# Shaping a minibinder against an archaeal DUF2240 protein

The binder in this run covered a patch near the C-terminal end of an archaeal DUF2240 family protein. Helices and their connecting loops formed the surface, which mixed leucines, valines, alanines and a tyrosine with several charged side chains.

Target sequence: MFHLDQEKRYLVALPFKKRGKSSLKISDFIFALSLDMKWGPPEKVRALLMEAENEGLVRIDGDVVYSNADIEIPVGFKPAPVEGIFERAVRMISSKTGMSRKEIIAMINERQDSLQRLVELDVVALLVARELEIDVSDMAREAYQSLISSASRKAA

Starting binder: MSLAEEFEREVEHLNDPDQLLQALFLLNFIKEKIEKKAGGKKKRKKRFEVLESVAEEEEEASEEELEELDKLMEKIEKRLDEIEKEEQ

The two are predicted to dock like this:
Amino acid sequence: MFHLDQEKRYLVALPFKKRGKSSLKISDFIFALSLDMKWGPPEKVRALLMEAENEGLVRIDGDVVYSNADIEIPVGFKPAPVEGIFERAVRMISSKTGMSRKEIIAMINERQDSLQRLVELDVVALLVARELEIDVSDMAREAYQSLISSASRKAA
Amino acid sequence: MSLAEEFEREVEHLNDPDQLLQALFLLNFIKEKIEKKAGGKKKRKKRFEVLESVAEEEEEASEEELEELDKLMEKIEKRLDEIEKEEQ
């Protein structure tokens, strides 16, 4: 069971404070963190929002999220961005090999083509990273949980 | 709940061949970390003098997890084979 740390509590409060509102459409919340602040991909923002609801920090009703707390955000707060699996794999490959981002993406795309594009780009990126002897097990577990969770929603 | 029980219960929702194939890739990546723990004989020998009892316990647990993952991957492979035969 995950606990919402203080940085995440500030992060959840930021979209409400920036817009001067106590409620937001979920789409606007995601836009604020994912596109405006570039904190992470929409799926990570959704996970953060679910954690926040589980902890009682927000309440979700239909497509609207309500803030349950008035959290004071410290001056100079700058959250560390959360990368999706693809971007994390690319960064780790770059750190290990010194290759440019363009070279790494080309290599991943070529490998995806060799797999007849039957495997999603995130998983191909992990395959390439693994071939370069990078430990991909934590990212793989995360991707597997996302895959299973997505399939469960469709089946429901 | 064991690792295999957790993954097996959720895998029931995977009926798309592409999703099943991706699951196999991801489980194999996870399995490789566990194999390094269980099959780290050179590292274990070099560190054997200091952490022998701890290393032996971790090796046994890793081998059990590895066996469970192999069984799960075999189930997924059989599921893929069944789907392939139905499409022929």
């Amino acid at each position: 069971m995950f606990h919402l740390d203080q940085e995440k509590r500030y992060l959840v409060a930021l979209p409400f404070k920036k817009r001067g509102k106590s409620s937001l459409k979920i789409s606007d919340f995601i836009f604020a963190l994912s596109l405006d602040m570039k904190w992470g991909p929409p799926e990570k923002v959704r996970a953060l929002l679910m954690e926040a609801e589980n902890e009682g920090l927000v309440r979700i009703d239909g497509d609207v999220v309500y803030s349950n707390a008035d959290i004071e955000i410290p001056v100079g707060f700058k959250p560390a961005p959360v990368e999706g699996i693809f971007e994390r794999a690319v960064r780790m490959i770059s750190s290990k090999t010194g290759m440019s981002r363009k070279e790494i993406i080309a290599m991943i795309n070529e490998r995806q083509d060799s797999l007849q594009r039957l495997v999603e780009l995130d998983v191909v990126a992990l395959l390439v990273a693994r071939e370069l002897e990078i430990d991909v097990s934590d990212m793989a577990r995360e991707a597997y949980q996302s895959l299973i969770s997505s399939a469960s929603r469709k089946a429901a | 709940m064991s690792l295999a029980e957790e993954f097996e219960r959720e895998v029931e929702h995977l009926n798309d061949p592409d999703q099943l194939l991706q699951a196999l890739f991801l489980l194999n990546f996870i399995k490789e970390k566990i194999e390094k723990k269980a099959g780290g004989k050179k590292k274990r020998k070099k560190r054997f003098e200091v952490l022998e009892s701890v290393a032996e316990e971790e090796e046994e647990a890793s081998e059990e997890e590895l066996e469970e993952l192999d069984k799960l991957m075999e189930k997924i492979e059989k599921r893929l084979d069944e789907i392939e035969k139905e499409e022929q």

The 88-residue binder met this patch with its first two helices and the loop between them. Every mutation below was made in the binder, and every residue numbered above 100 belongs to the target. All structures and binding effects were predicted from modelled interfaces, and none was measured. A script chose the mutations, applying each set to the running best.

## 1. Positions 18 and 19

The first candidate changed aspartate 18 to serine and glutamine 19 to glutamate, early in the second helix. Asp18 had only grazed the target's Leu118, while Gln19 rested against Leu147. The model expected binding to rise sharply, and this became the running best.

Ser18 hydrogen-bonded to the backbone of Leu118. Glu19 kept the Leu147 contact and added a salt bridge to Lys154, while the binder's Leu21 settled against Val119. The new polar links plausibly secured this end of the helix, though either mutation could have driven the gain.

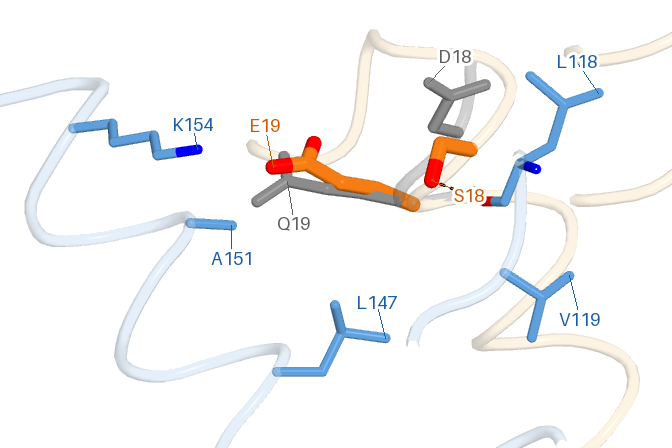
Aspartate 18 to serine and glutamine 19 to glutamate near Leu118, Leu147 and Lys154, with old side chains gray, new ones orange and target residues blue. These views use one predicted model apiece and draw its polar contacts as dashes; the description keeps to bonds found in a majority of the models.

## 2. Positions 11 and 30

Next came valine 11 to isoleucine and isoleucine 30 to valine. Val11, in the first helix, had brushed Tyr144 and Ile148, and Ile30 lay against Ala140 and Arg141. The variant's predicted grip was looser than before, so it was dropped.

Both replacements kept the same neighbours, but the bridge from Glu19 to Lys154 disappeared. That loss, or thinner packing from the smaller Val30, may have been responsible.

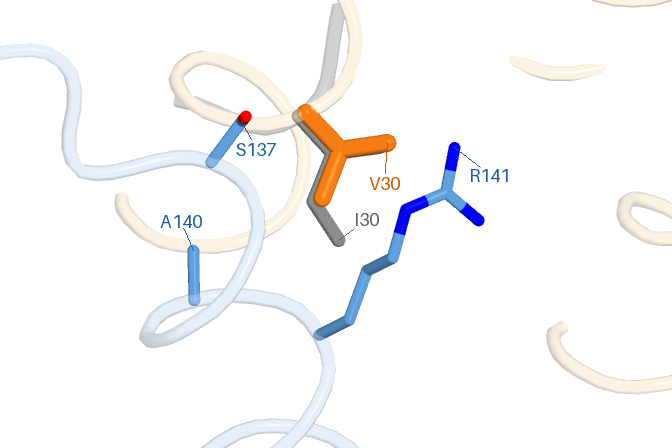
Isoleucine 30 to valine beside the target's Ser137, Ala140 and Arg141.

## 3. Positions 13 and 33

This candidate changed histidine 13 to leucine and lysine 33 to glutamine. His13 had touched Ala151, Ser152 and Ala155, while Lys33 paired with Asp135 and leaned on Ser137. In silico, affinity was on par with the running best, which stayed in place.

Leu13 reached only Ser152. Gln33 still touched Ser137 and replaced the salt bridge with a hydrogen bond to Asp135, perhaps an adequate substitute at the edge of the site.

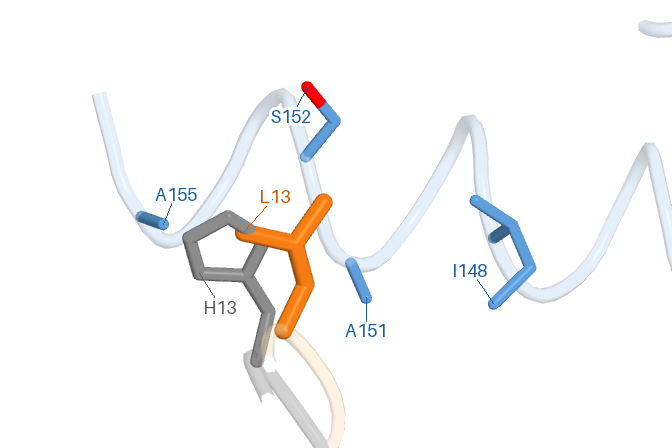
Histidine 13 to leucine near the target's Ala151, Ser152 and Ala155.

## 4. Positions 7 and 14

Here the mutations were phenylalanine 7 to tyrosine and leucine 14 to tyrosine. Phe7 had sat against Tyr144, and Leu14, in the loop, against Ile148. The model expected binding to fall steeply, and the pair was discarded.

Tyr7 touched Tyr144, Gln145 and Ile148, while Tyr14 moved to Leu147 and Ala151. The binder's His13 lost Ser152. These broader contacts did not explain the drop, although fitting bulky rings with polar hydroxyls against nonpolar surface could have been costly.

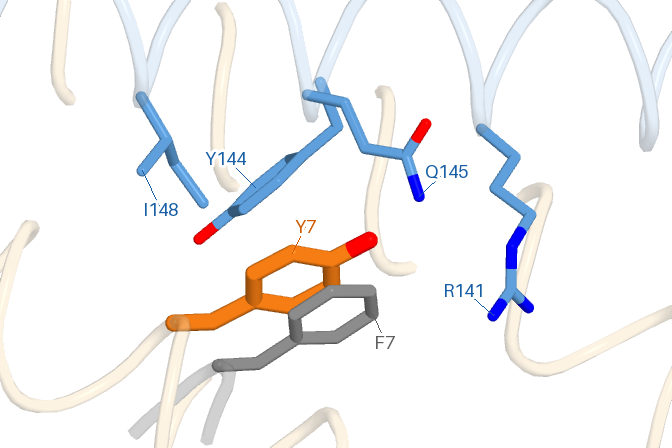
Phenylalanine 7 to tyrosine among the target's Tyr144, Gln145 and Ile148.

## 5. Positions 23 and 27

This candidate changed alanine 23 to valine and leucine 27 to isoleucine. Both old residues faced Tyr144 from the second helix. The modelled grip was tighter than before, making this the running best.

Val23 reached Leu147 as well as Tyr144, and Ile27 stayed against the tyrosine. The binder's Glu10 and Val11 also closed on Tyr144, with Glu10 forming a hydrogen bond, while His13 let go of the target. The pair probably gave the tyrosine ring a snugger nonpolar surround.

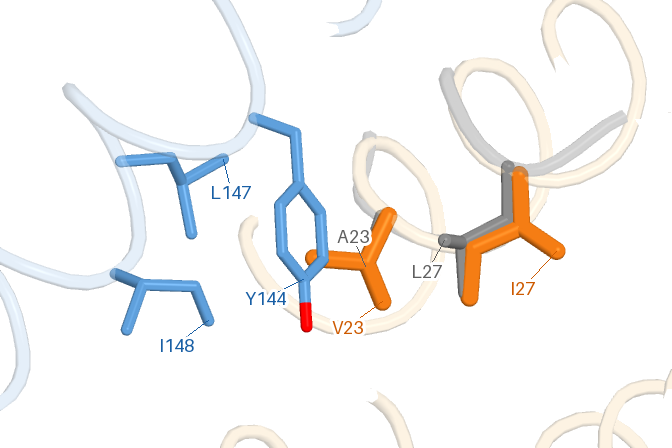
Alanine 23 to valine and leucine 27 to isoleucine by the target's Tyr144 and Leu147.

## 6. Positions 25 and 32

The next mutations were phenylalanine 25 to tryptophan and glutamate 32 to serine. Phe25 had covered Val119 and Val123, and Glu32 formed a salt bridge with Arg130. Computed affinity declined greatly relative to the running best, which was retained.

The model could not place this variant reliably, so there were no new contacts to read. Tryptophan may have been too large for the space, and serine had no charge to offer the arginine.

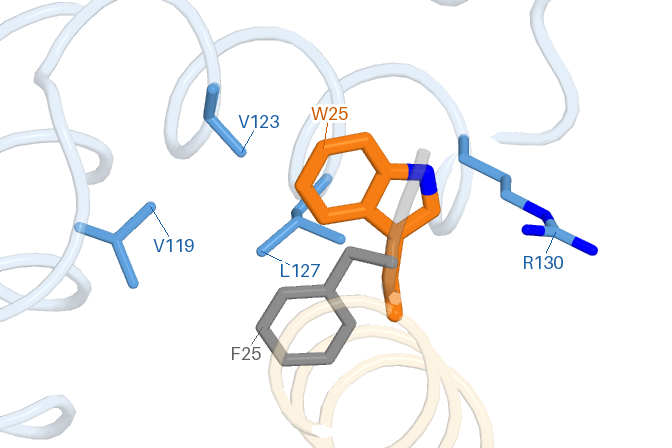
Phenylalanine 25 to tryptophan near the target's Val119, Val123 and Leu127.

## 7. Positions 10, 18 and 23

This candidate combined glutamate 10 to serine, serine 18 to aspartate and valine 23 to isoleucine. Glu10 had hydrogen-bonded to Tyr144 and touched Ile148, Ser18 bonded to the Leu118 backbone, and Val23 met Tyr144 and Leu147. The model expected binding to fall a long way, and nothing was carried forward.

No dependable binding geometry emerged. Both hydrogen bonds were put at risk, and the larger Ile23 may have crowded the tyrosine, but these effects could not be separated.

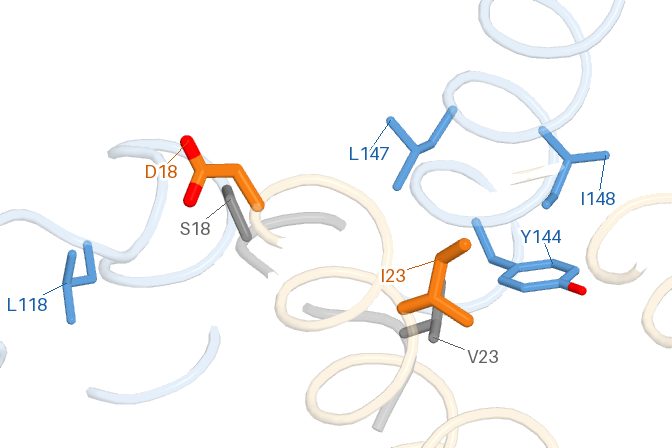
Valine 23 to isoleucine and serine 18 to aspartate near the target's Leu118, Tyr144 and Leu147.

## 8. Positions 10 and 32

Glutamate 10 to serine returned, now with glutamate 32 to aspartate. The original acids had engaged Tyr144 and Arg130, respectively. The predicted grip was looser than before, and the running best stood.

Ser10 kept Ile148 but lost Tyr144, while Asp32 preserved the Arg130 bridge. Elsewhere in the binder, Val23 left Leu147, the Phe7 backbone bonded to Tyr144, and Lys33 switched from Asp135 to Asp138. Serine's short reach seemed the likelier cause of the decline.

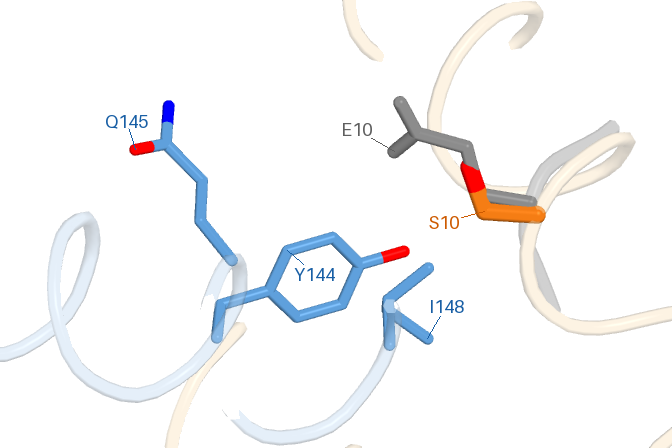
Glutamate 10 to serine beside the target's Tyr144, Gln145 and Ile148.

## 9. Positions 29 and 33

This candidate changed phenylalanine 29 to leucine and lysine 33 to isoleucine. Phe29 had nestled among Leu126, Leu127, Arg130, Val136 and Ala140, and Lys33 met Asp135 and Ser137. In silico, affinity dropped far below that of the running best, so both mutations were left behind.

The model found no convincing complex. Leucine's shape may have suited the hollow poorly, or isoleucine may have been unwelcome beside the target's aspartates.

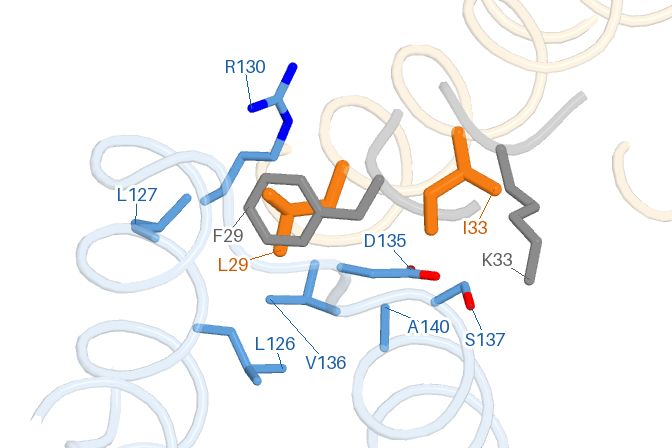
Phenylalanine 29 to leucine and lysine 33 to isoleucine near the target's Leu126, Leu127, Asp135 and Ser137.

## 10. Positions 13, 29 and 32

Here the mutations were histidine 13 to leucine, phenylalanine 29 to isoleucine and glutamate 32 to aspartate. His13 no longer had a steady partner, Phe29 occupied the hollow by Leu126 and Leu127, and Glu32 paired with Arg130. The model expected binding to rise, and all three entered the running best.

Ile29 kept all the ring's neighbours, Asp32 kept the salt bridge, and Leu13 skimmed Ser152. The binder's Leu14 gained Leu147 and Ile148, its Asn28 formed a backbone hydrogen bond with Arg130, and Lys33 left Asp135 and Ser137. Smaller side chains at 29 and 32 may have let the helix sit closer. Since position 29 could evidently do without a ring, Ile33 became more suspect in candidate 9.

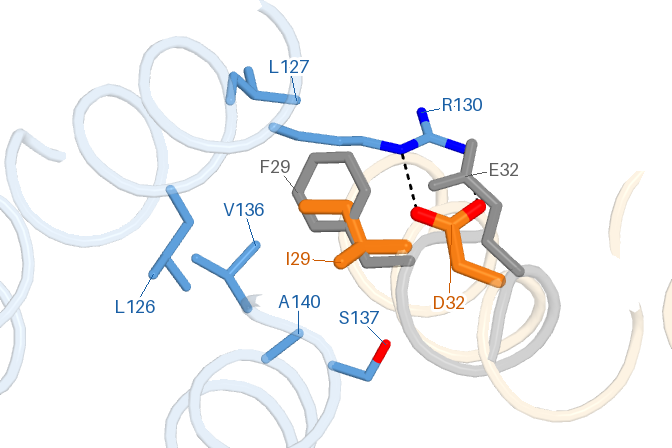
Phenylalanine 29 to isoleucine and glutamate 32 to aspartate by the target's Leu126, Leu127, Arg130 and Val136.

## 11. Positions 27 and 33

This candidate changed isoleucine 27 to leucine and lysine 33 to glutamine. By now Ile27 lacked a lasting target contact, and Lys33 paired with Asp138. The modelled grip was looser than before, and the candidate was set aside.

Leu27 just reached Tyr144, Gln33 touched Ser137, and the binder's Asn28 rearranged its bond to Arg130. Unlike in candidate 3, glutamine found no aspartate to bond with, which may explain the different result. The reversal at 27 could also have contributed.

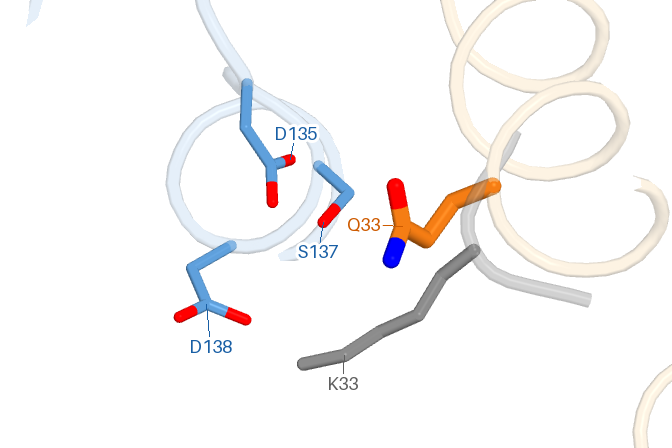
Lysine 33 to glutamine near the target's Asp135, Ser137 and Asp138.

## 12. Positions 13 and 26

Next were leucine 13 to alanine and leucine 26 to glutamate. Leu13 had little contact beyond a brush with Ser152, whereas Leu26 sat among Val123, Ala140, Ala143 and Tyr144. Computed affinity declined drastically, leaving the running best unchanged.

The variant's position on the target was uncertain. Glu26 was the likelier cause, because burying a charge in a nonpolar pocket strips away its water without supplying a partner.

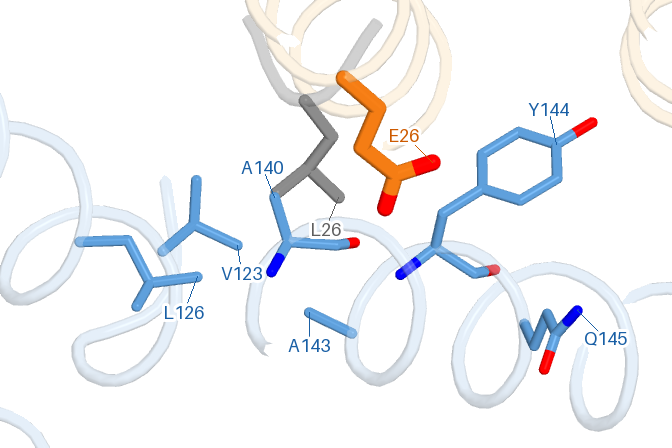
Leucine 26 to glutamate, overlaid on the earlier design's pose, among the target's Val123, Ala140, Ala143 and Tyr144.

## 13. Positions 22 and 26

This candidate changed glutamine 22 to alanine and leucine 26 to glutamine. Gln22 had touched Val119, Glu120 and Leu147 and hydrogen-bonded to the Glu120 backbone, while Leu26 filled its central pocket. The model expected binding to fall heavily, and neither mutation was kept.

Again no trustworthy complex appeared. Even an uncharged polar group may have been unsuitable at 26, though Ala22 also gave up glutamine's reach and bonding ability.

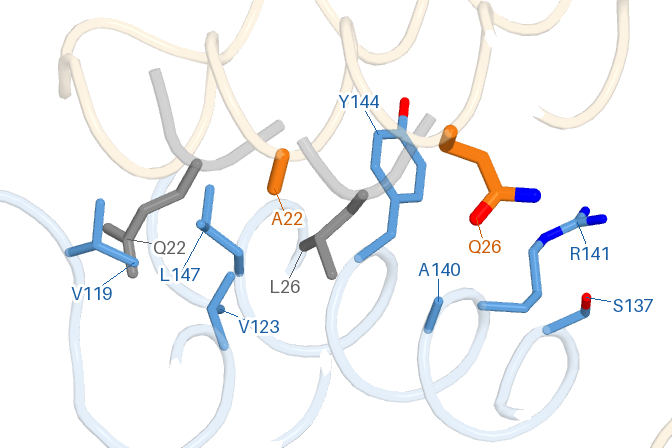
Glutamine 22 to alanine and leucine 26 to glutamine, overlaid on the earlier design's pose, near the target's Val119, Val123 and Tyr144.

## 14. Positions 7 and 8

These mutations were phenylalanine 7 to methionine and glutamate 8 to lysine. Phe7 had lain against Tyr144 and bonded to it through the backbone, while Glu8 had no regular partner. The predicted grip was no tighter or looser than before, so the running best remained.

Met7 kept the packing without the hydrogen bond, and Lys8 stayed clear of the target. A flexible nonpolar side chain apparently served as well as the ring.

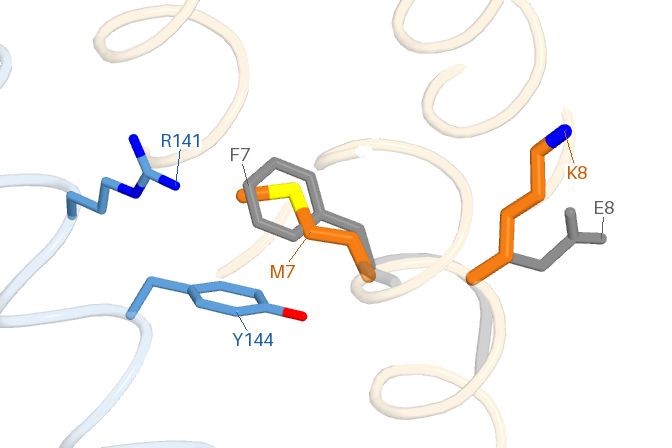
Phenylalanine 7 to methionine and glutamate 8 to lysine near the target's Arg141 and Tyr144.

## 15. Positions 6 and 18

This candidate changed glutamate 6 to serine and serine 18 to glycine. Glu6 had lightly touched Arg141, and Ser18 bonded to the Leu118 backbone. In silico, affinity matched the running best without displacing it.

Ser6 made no steady contact, and Gly18 merely grazed Leu118. The serine's hydrogen bond thus looked dispensable, suggesting that candidate 1 owed more to Glu19 or to removing Asp18.

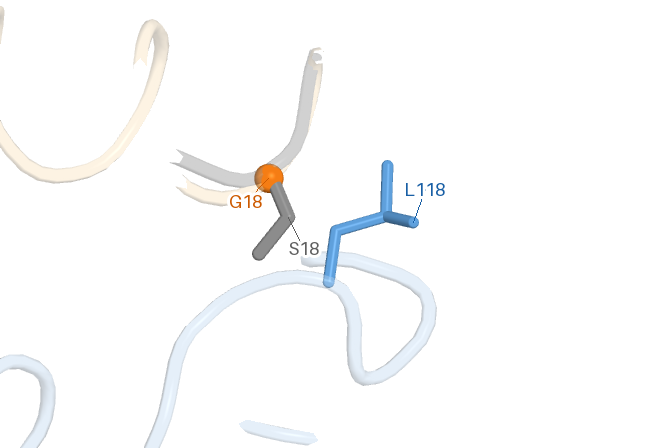
Serine 18 to glycine beside the target's Leu118.

## 16. Positions 17, 27 and 33

Proline 17 to lysine was combined with isoleucine 27 to leucine and lysine 33 to glutamine. Of the old residues, only Lys33 held the target steadily, through Asp138. The model expected binding to fall, and the candidate was passed over.

Lys17 brushed Leu118, Leu27 found no stable partner, and Gln33 touched Ser137 with no bond to Asp138. The binder's Leu14, Glu19 and Gln22 all lost Leu147. The mutations shared with candidate 11 probably accounted for the similar decline.

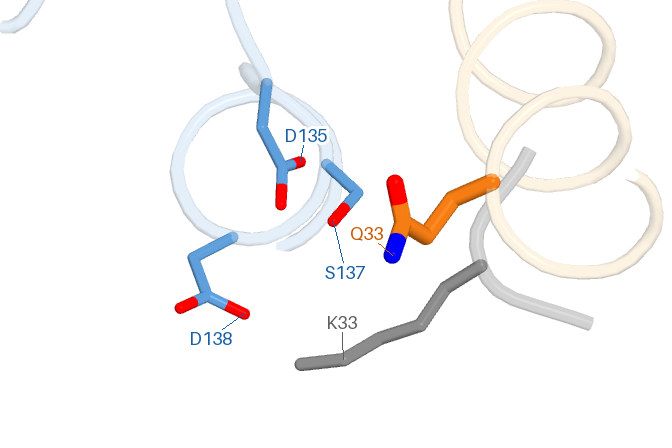
Lysine 33 to glutamine alongside the target's Asp135, Ser137 and Asp138.

## 17. Positions 10 and 30

This candidate changed glutamate 10 to methionine and isoleucine 30 to asparagine. Glu10 had bonded to Tyr144 and rested on Ile148, while Ile30 covered Ala140 and Arg141. The predicted grip was far looser than before, and the running best was kept.

The model settled on no reliable arrangement. Methionine could not reproduce glutamate's hydrogen bond, and asparagine put a polar group against a nonpolar spot. Either could have mattered.

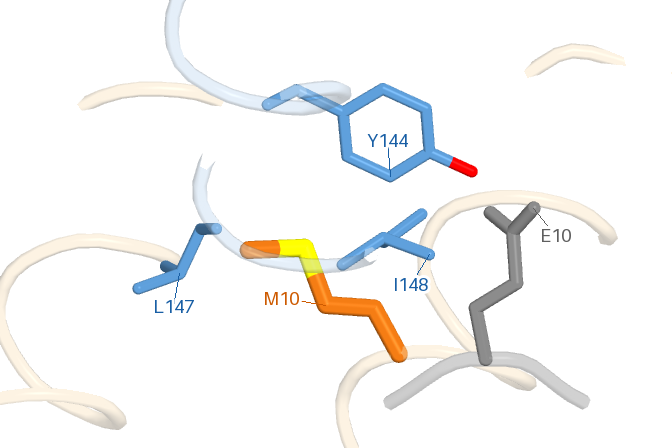
Glutamate 10 to methionine near the target's Tyr144, Leu147 and Ile148.

## What this target wants

The overall best was candidate 10, which carried Leu13, Ser18, Glu19, Val23, Ile27, Ile29 and Asp32. Its interface was modelled with confidence, and its predicted binding was far better than that of the starting design.

Final binder: MSLAEEFEREVELLNDPSELLQVLFLINIIKDKIEKKAGGKKKRKKRFEVLESVAEEEEEASEEELEELDKLMEKIEKRLDEIEKEEQ

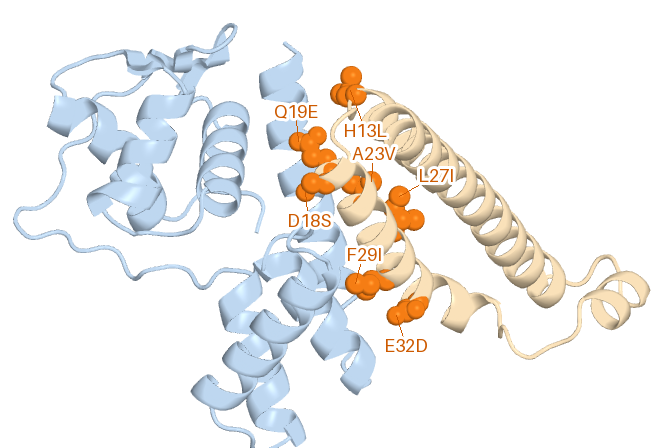
The final complex, with the target pale blue, the binder pale orange and side chains that differ from the start shown as orange spheres.

The predictions favored a closely fitted nonpolar face on the binder's second helix. Val23 met Tyr144 and Leu147, Phe25 covered Val119, Leu26 filled the central pocket, Ile29 sat by Leu126 and Leu127, and Ile30 covered Ala140. Leu14 and a nonpolar residue at 7 extended this face.

Around it, they favored polar side chains with partners in reach: Glu10 for Tyr144, Glu19 for Lys154, Gln22 for the Glu120 backbone, an acid at 32 for Arg130, and Lys33 for a nearby aspartate. Positions 6, 8 and 13 appeared forgiving, and 18 accepted serine or glycine.

The predictions argued against polar residues at 26 or 30, extra bulk at 14, 23 or 25, isoleucine at 33, and giving up the acids at 10 or 32. Because mutations always came in groups, each of these preferences remained an inference.